Interviewer: A proline sits within a helix at this site, flanked by a leucine and a tyrosine. It belongs to an 8-oxo-dGTP diphosphatase from Bacteroidota, possibly one domain of the protein.

The target sequence is: MTEVVCAIILNPESKIFAARRAPGKSFAGYWEFPGGKIEEGEKGADALQRELQEELGLDLEIGPSLHAVNWENKTGVFQLEAFICESDLEGMVLQDHDEWGWFEIEDLLEIEMMIADLALLPYLDKYLSQQ

The starting antibody Fv is: VH: DVQLQESGPSLVKPSQTLSLTCSVTGDSITGKAWSWIRKFPGNRLEYMGYVRNEETTYYNPSLKSRISITRDTSKNQYYLDLNSVTTEDTATYYCANYGLGYWGQGTLVTVSA VL: DIVLTQSPATLSVTPGNSVSLSCRASQSIEMSLHWYQQKSHESPRLLIKFVYFRESGIPSRFSGSGSGTDFTLSINSVETEDFGMYFCQQGATENWTFGGGTKLEIK

Predicted complex (target, then binder):
Amino acid sequence: MTEVVCAIILNPESKIFAARRAPGKSFAGYWEFPGGKIEEGEKGADALQRELQEELGLDLEIGPSLHAVNWENKTGVFQLEAFICESDLEGMVLQDHDEWGWFEIEDLLEIEMMIADLALLPYLDKYLSQQ
Amino acid sequence: DVQLQESGPSLVKPSQTLSLTCSVTGDSITGKAWSWIRKFPGNRLEYMGYVRNEETTYYNPSLKSRISITRDTSKNQYYLDLNSVTTEDTATYYCANYGLGYWGQGTLVTVSA
Amino acid sequence: DIVLTQSPATLSVTPGNSVSLSCRASQSIEMSLHWYQQKSHESPRLLIKFVYFRESGIPSRFSGSGSGTDFTLSINSVETEDFGMYFCQQGATENWTFGGGTKLEIK
């Protein structure tokens, strides 16, 4: 099983950050929550911190784990664990994405998101309604 | 509003290639993924696959050796080719966007000698 | 492949009454379950994504619930335009699959 982590970054208005994968990457043009694979010997929160620095140039405090979804494709079984983060994105420099935005859940359901990321939305919806 | 319309032959002989066109209006097909779905007699639906661009496609494993989905952005169209058809490929064929929120009207294709 | 089993195959109802349609998955799909309506001579129409998010324009009498392997589409106070086929679809894997459908017909 390949372990992947991502950040659900919320701004003070509780809008949700998503970014579009740049040309030259697999699934270019799909929107996603930023993150990546956990490397050998790495804790999930540390992997996410590294990925956020690499992809966004940000050093964010990693908040609580929201949920972990599993999916399977022809290359294997994957787990995506999402962590809540808060930021206004000051100082962000995109490295691997060519577009980004602040969204409501309704907006995310209307754009072409990665499948595993979409599967997190019911759990995020519950989280936001309880805050 | 996005509209999709299937076109192509209604009758195909066994062993031939079934070729269909989906014409998209109201939006550009560039930068988005586009699907083919079919409905067999008896109300069984099968997701066939999608195309996003020449390097990013998905094909249902049950069809992988026979199916090709391609596009022509200058015509704002995408295409289904299904090779070596049999009578079991008789179905209503639909084009749709990736999220399956917009569907064409469907075209019945009969495979018969 | 993930198999979706819909029941009942046919459901007869008098307009004004409420109904529930079942979809069961052969393995957990968490919340990646979507519902479609198809009336005679029409294309499928997406009703609900991810268990309970209604598509724009879908009346509030349609609602969804469930998680994991057991899912329900509920229609409160069925109207005459609601008769037709209903399909569930899973998007948890790259190989999307549909259920066999439930026919909703007038009693």
């Amino acid at each position: 099983m390949t372990e992947v982590v991502c950040a659900i970054i919320l701004n003070p208005e509780s809008k949700i950050f998503a970014a579009r994968r740049a040309p030259g990457k697999s699934f270019a043009g799909y929107w996603e929550f930023p993150g990546g694979k956990i490397e050998e010997g790495e804790k999930g929160a540390d992997a996410l911190q590294r990925e956020l620095q690499e992809e966004l140039g940000l050093d964010l405090e990693i908040g609580p784990s929201l949920h972990a979804v599993n999916w399977e494709n022809k290359t294997g079984v994957f787990q995506l664990e999402a962590f809540i983060c808060e930021s206004d994105l000051e100082g962000m420099v995109l490295q691997d994405h060519d577009e980004w935005g602040w969204f409501e859940i309704e907006d995310l359901l209307e754009i072409e998101m990665m499948i595993a990321d979409l599967a997190l939305l019911p759990y995020l919806d519950k989280y936001l309604s309880q805050q | 509003d996005v509209q999709l319309q299937e076109s192509g032959p209604s009758l195909v002989k066994p062993s031939q290639t079934l070729s269909l066109t989906c014409s998209v209006t109201g939006d550009s097909i560039t930068g988005k993924a586009w699907s083919w779905i079919r409905k067999f007699p008896g109300n069984r639906l099968e997701y066939m696959g999608y195309v996003r661009n020449e390097e990013t496609t998905y094909y249902n494993p049950s069809l992988k050796s026979r199916i090709s989905i391609t596009r022509d952005t200058s015509k704002n169209q995408y295409y289904l080719d299904l090779n070596s058809v049999t009578t079991e490929d008789t179905a209503t064929y639909y084009c749709a966007n990736y999220g399956l929120g917009y569907w064409g009207q469907g075209t019945l294709v009969t495979v018969s000698a | 492949d993930i198999v979706l089993t819909q029941s009942p195959a046919t459901l007869s109802v008098t307009p004004g009454n409420s109904v529930s349609l079942s979809c069961r998955a052969s393995q957990s799909i968490e919340m990646s379950l979507h519902w479609y309506q198809q009336k005679s001579h029409e294309s499928p129409r997406l009703l609900i994504k991810f268990v309970y998010f209604r598509e724009s324009g879908i009346p509030s009498r349609f609602s969804g619930s469930g998680s994991g392997t057991d899912f329900t589409l509920s229609i409160n106070s069925v109207e005459t335009e609601d008769f037709g086929m209903y399909f569930c679809q899973q998007g948890a894997t790259e190989n999307w699959t549909f259920g066999g459908g439930t026919k909703l017909e007038i009693k």

What kind of evidence do we have?

Designer: All structures and outcomes are computed, and none is measured. Numbering runs sequentially along each chain. Antibody residues carry VH or VL, and the others belong to the target.

Interviewer: The first trial makes two changes in CDR-L2, VL Phe50Trp and VL Tyr52Gly. What happens?

Designer: The design ranks far lower than the start, which stays the incumbent. VL Phe50 ordinarily rests against Leu109, Leu118 and Ala119, while VL Tyr52 covers Pro122 and hydrogen-bonds to its backbone and to Asp125. The variant has no reliable docked arrangement. Tryptophan may crowd the helical surface, and glycine gives up an entire ring.

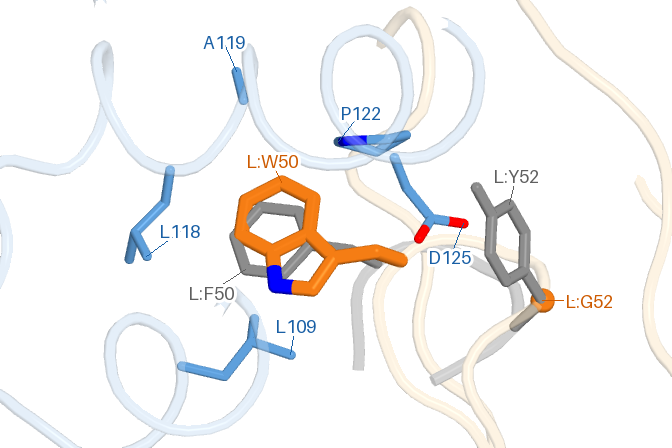
VL Phe50Trp and VL Tyr52Gly near Leu109, Leu118, Ala119, Pro122 and Asp125, with old side chains gray, new ones orange and target residues blue. Each close-up shows one of several predicted models, with close polar atoms joined by dashes; the text goes by what most predictions agree on, which may be fewer bonds.

Interviewer: What about VL Ser32Gly, in CDR-L1, with VL Tyr52Asn?

Designer: This pair is predicted to bind far worse. VL Ser32 only grazes Ala119, so I suspect the lost tyrosine: asparagine can hydrogen-bond, but offers no broad ring to lay over Pro122. With the complex too uncertain to inspect, that remains an inference.

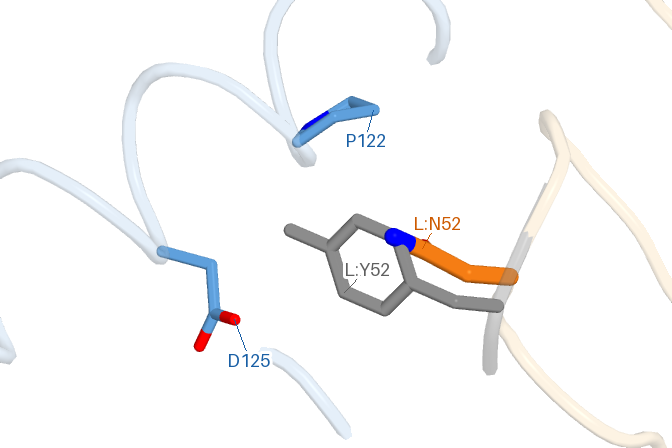
VL Tyr52Asn beside Pro122 and Asp125.

Interviewer: And VH Ala33His, in CDR-H1, with VL Phe53Gln, in CDR-L2?

Designer: They rank far worse, again without a trustworthy placement. In the incumbent, VH Ala33 bonds to Glu112 through its backbone, and VL Phe53 lies against Ile105, Leu109, Pro122 and Asp125. Polar glutamine probably suits that largely greasy patch poorly, though the added bulk of histidine could also be responsible.

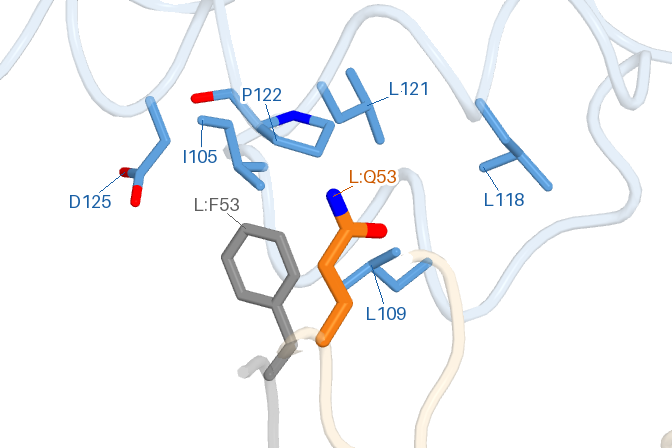
VL Phe53Gln among Ile105, Leu109, Leu121, Pro122 and Asp125.

Interviewer: Next come VH Gly31Asn in CDR-H1, VL Glu30Asp in CDR-L1 and VL Thr93Ile in CDR-L3.

Designer: These are predicted to improve binding, and all three carry forward in a new incumbent. VL Asp30 keeps the hydrogen bonds to His67 and Tyr123 with a shorter, less flexible side chain. VL Ile93 packs against Glu72, which threonine only brushed. VH position 31 trades a faint contact with Glu112 for faint ones with Ala28 and Tyr30. Elsewhere, VH Tyr50 and VH Arg52 reach Phe27. No single change can take the credit.

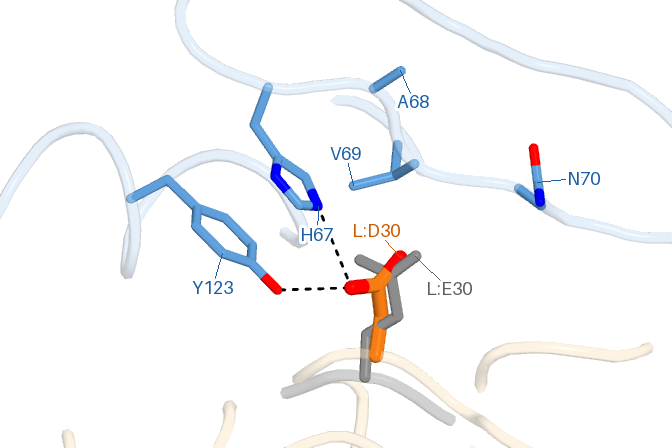
VL Glu30Asp near His67, Val69 and Tyr123.

Interviewer: How do VL Asp30Asn and VL Phe50Tyr fare?

Designer: Much lower in the ranking, so neither is kept. The aspartate's bonds to His67 and Tyr123 may depend on its charge, and the phenylalanine's contacts with Leu118, Ala119 and Pro122 offer little to a hydroxyl. The model finds no dependable complex in which to check either idea.

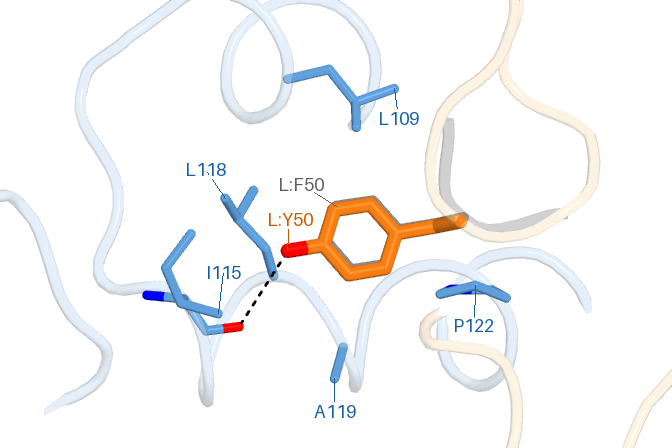
VL Phe50Tyr facing Leu118, Ala119 and Pro122.

Interviewer: Take VH Tyr50Phe, in CDR-H2, with VL Phe50Ala and VL Phe53Tyr.

Designer: That combination is predicted to bind far worse. VH position 50 loses its hold on Phe27, and VL Ala50 scarcely reaches Leu118 and Pro122. VL Tyr53 keeps most of its packing and adds hydrogen bonds to Asp125 and the Leu121 backbone, but VL Tyr52 loses its own to Asp125 and the Pro122 backbone. The new bonds apparently cannot make up for what goes missing.

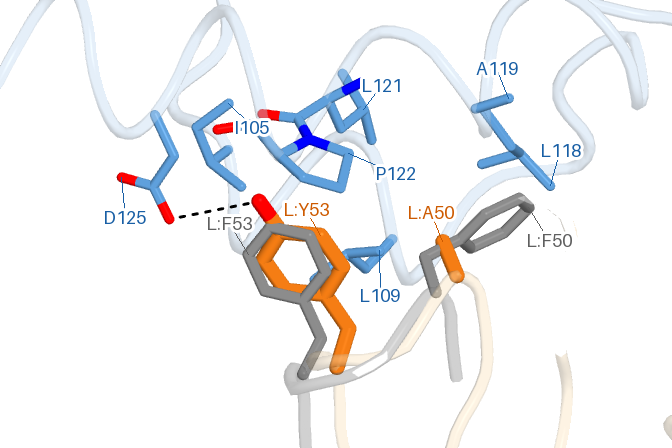
VL Phe53Tyr and VL Phe50Ala beside Leu109, Leu118, Leu121, Pro122 and Asp125.

Interviewer: What of VH Asn31Tyr with VL Ser32Lys?

Designer: The result ranks far lower, and its binding geometry is unresolved. Both original residues make only glancing contact, the asparagine with Ala28 and Tyr30 and the serine with Ala119. A light contact need not mean spare room, and either larger side chain might obstruct the fit.

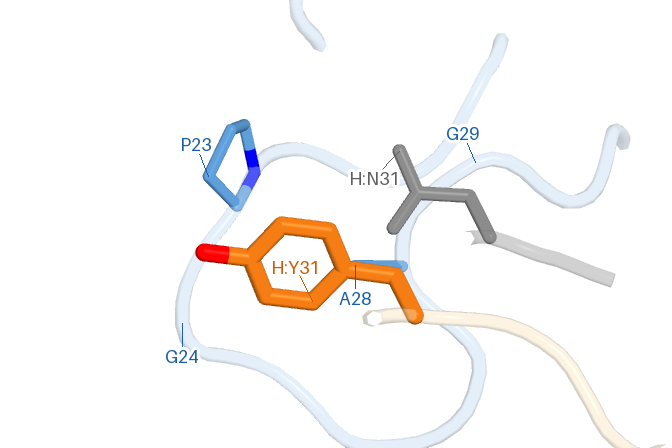
VH Asn31Tyr near Ala28 and Gly29.

Interviewer: Then VH Tyr98His, in CDR-H3, with VL Ser32Asn?

Designer: These are predicted to impair binding severely. VH Tyr98 packs against Ile115, whereas the smaller, more polar histidine only skims Ile115 and Tyr30. VL Asn32 adds just a marginal contact with Asn70, and VH Tyr50 leaves Phe27. Weaker hydrophobic packing is a plausible cause.

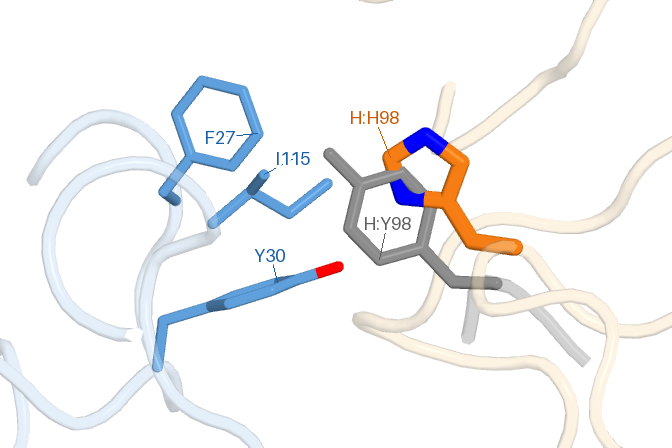
VH Tyr98His with Phe27, Tyr30 and Ile115.

Interviewer: Suppose the changes are VH Tyr98Phe and VL Asp30Glu.

Designer: The design ranks worse. Phenylalanine still meets Ile115, and glutamate still bonds to His67 and Tyr123, so the direct contacts explain little. A backbone hydrogen bond between VL Ala92 and Glu72 does disappear, perhaps because the longer acid shifts the fit along the target's strand.

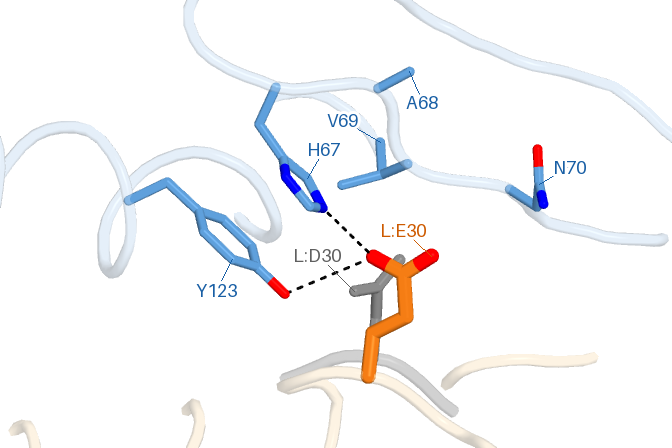
VL Asp30Glu beside His67, Val69 and Tyr123.

Interviewer: And VL Asp30Glu paired with VL Lys49Ser, in the framework?

Designer: Here the predicted binding is far worse. Glutamate again preserves the bonds to His67 and Tyr123. VL Lys49, however, packs against Leu109 and hydrogen-bonds to its backbone, while serine hardly reaches it. This suggests that the length of a framework side chain matters, although the change is not tested alone.

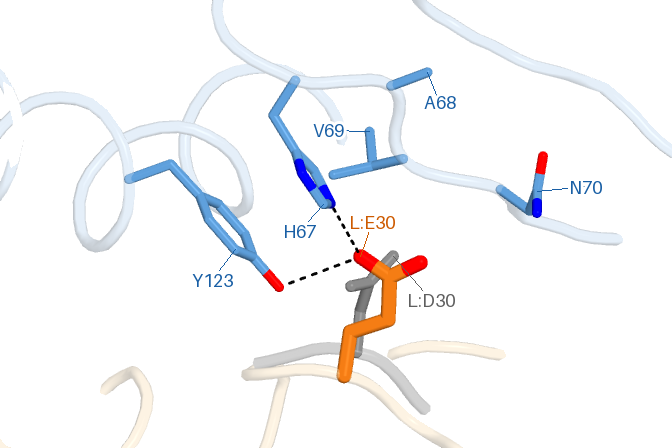
VL Asp30Glu with His67, Asn70 and Tyr123.

Interviewer: What follows from VH Ala33Ser with VL Gly91Leu, in CDR-L3?

Designer: This design ranks higher and becomes the incumbent. VH Ala33 offered a backbone bond to Tyr30; serine uses its hydroxyl to bond to Tyr30 and Glu112, and its backbone also engages Glu112. VL Leu91 packs onto Ile115, which glycine could only brush. VH Arg52 regains a salt bridge to Glu112, although it and VH Tyr50 lose their packing on Phe27. The added polar bonds and the hydrophobic filling may both contribute.

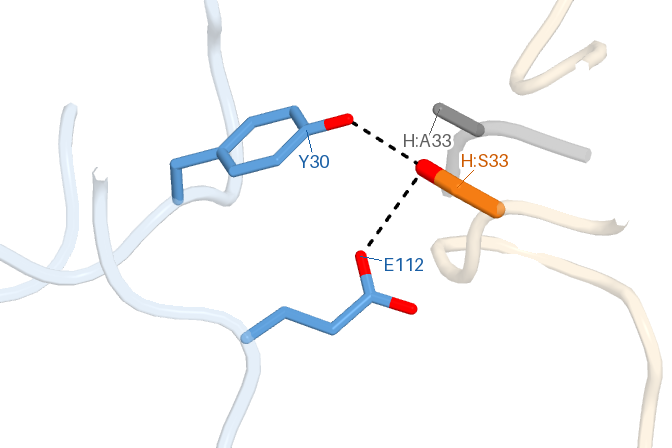
VH Ala33Ser beside Tyr30 and Glu112.

Interviewer: Now VH Tyr50Trp, VL Asp30Ser and VL Phe50Tyr.

Designer: Together they rank far worse. VL Ser30 loses the bonds to His67 and Tyr123, and VH Trp50 makes only slight contact with Tyr30, no firmer than tyrosine did. VL Tyr50 still packs on Leu118 and Ala119, exchanging Ile115 for Leu109 and Pro122. The backbone bond from VL Ala92 to Glu72 also goes. I suspect the missing acid, but cannot separate it from the other changes.

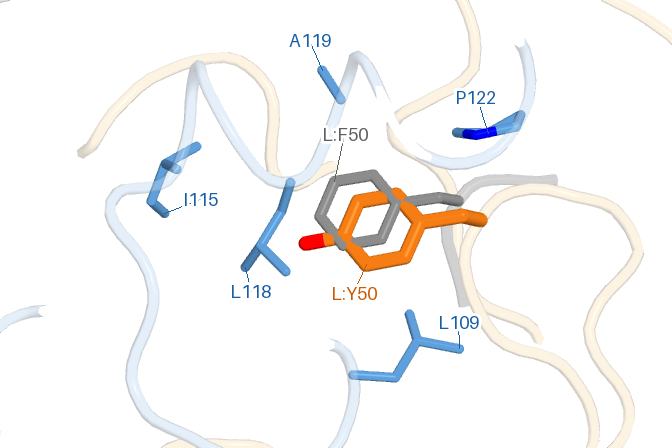
VL Phe50Tyr among Leu109, Ile115, Leu118, Ala119 and Pro122.

Interviewer: How about VH Arg52His, in CDR-H2, with VL Val51Ala, in CDR-L2?

Designer: The pair is predicted to bind better, and both changes join the incumbent. Histidine keeps arginine's bond to the Ala28 backbone and its packing on Tyr30, and gives up Gly29 and the Glu112 salt bridge while gaining Phe27. VH Tyr50 and VH Thr56 also settle against Phe27, and VH Ser33 exchanges its earlier bonds for a backbone bond to Tyr30. A compact ring may suit this aromatic patch better than a long, charged chain. VL position 51 makes no stable contact before or after, so any effect there is presumably indirect.

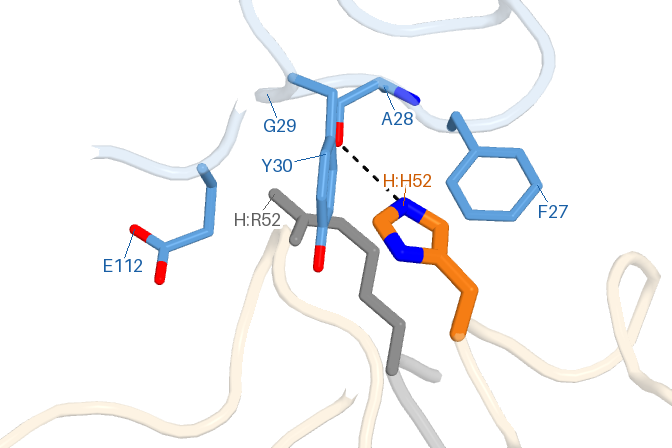
VH Arg52His near Phe27, Ala28, Tyr30 and Glu112.

Interviewer: Consider VH Lys32His, in CDR-H1, with VL Phe50Gly and VL Glu55Lys, both in CDR-L2.

Designer: They rank lower, so the incumbent stands. Histidine still packs on Glu112 but replaces lysine's salt bridge with a hydrogen bond. Glycine abandons Ile115, Leu118 and Ala119, merely grazing Pro122, and VL Tyr52 stops packing on Asp125 and Lys126. VL Lys55 removes a like-charge approach to Glu110 without forming a lasting contact. Any relief from that seems outweighed by the losses.

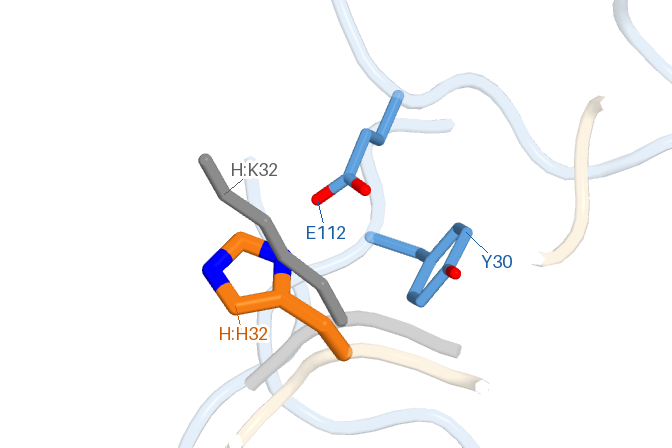
VH Lys32His with Tyr30 and Glu112.

Interviewer: Which design comes out best overall?

Designer: The one from trial thirteen, which ranks far better than the start and has a confidently modelled interface. It carries VH Gly31Asn, Ala33Ser and Arg52His, plus VL Glu30Asp, Val51Ala, Gly91Leu and Thr93Ile.

Its sequence is: VH: DVQLQESGPSLVKPSQTLSLTCSVTGDSITNKSWSWIRKFPGNRLEYMGYVHNEETTYYNPSLKSRISITRDTSKNQYYLDLNSVTTEDTATYYCANYGLGYWGQGTLVTVSA VL: DIVLTQSPATLSVTPGNSVSLSCRASQSIDMSLHWYQQKSHESPRLLIKFAYFRESGIPSRFSGSGSGTDFTLSINSVETEDFGMYFCQQLAIENWTFGGGTKLEIK

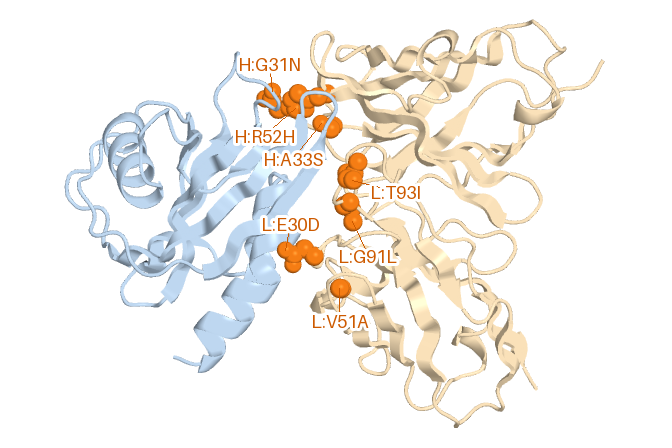
The whole final complex, with the target pale blue, the binder pale orange and side chains that differ from the start as orange spheres.

Interviewer: So what does this target want from a binder?

Designer: The predictions favor aromatic cover for the helical face from Ile105 to Asp125, centered on Pro122: VL Phe50, Tyr52 and Phe53, with VL Lys49 reaching Leu109. They favor a short acid at VL position 30 for His67 and Tyr123, VL Leu91 and VH Tyr98 against Ile115, and VL Ile93 beside backbone bonds to Glu72. Around Phe27 and Tyr30, they favor rings at VH positions 50 and 52 and a small serine at 33, with VH Lys32 pairing with Glu112.

The things to avoid appear to be stripping the CDR-L2 rings or making them more polar, removing the acid at VL position 30, shortening VL Lys49, and enlarging VL Ser32. Because every trial combines changes, these preferences are better supported as a set than one by one.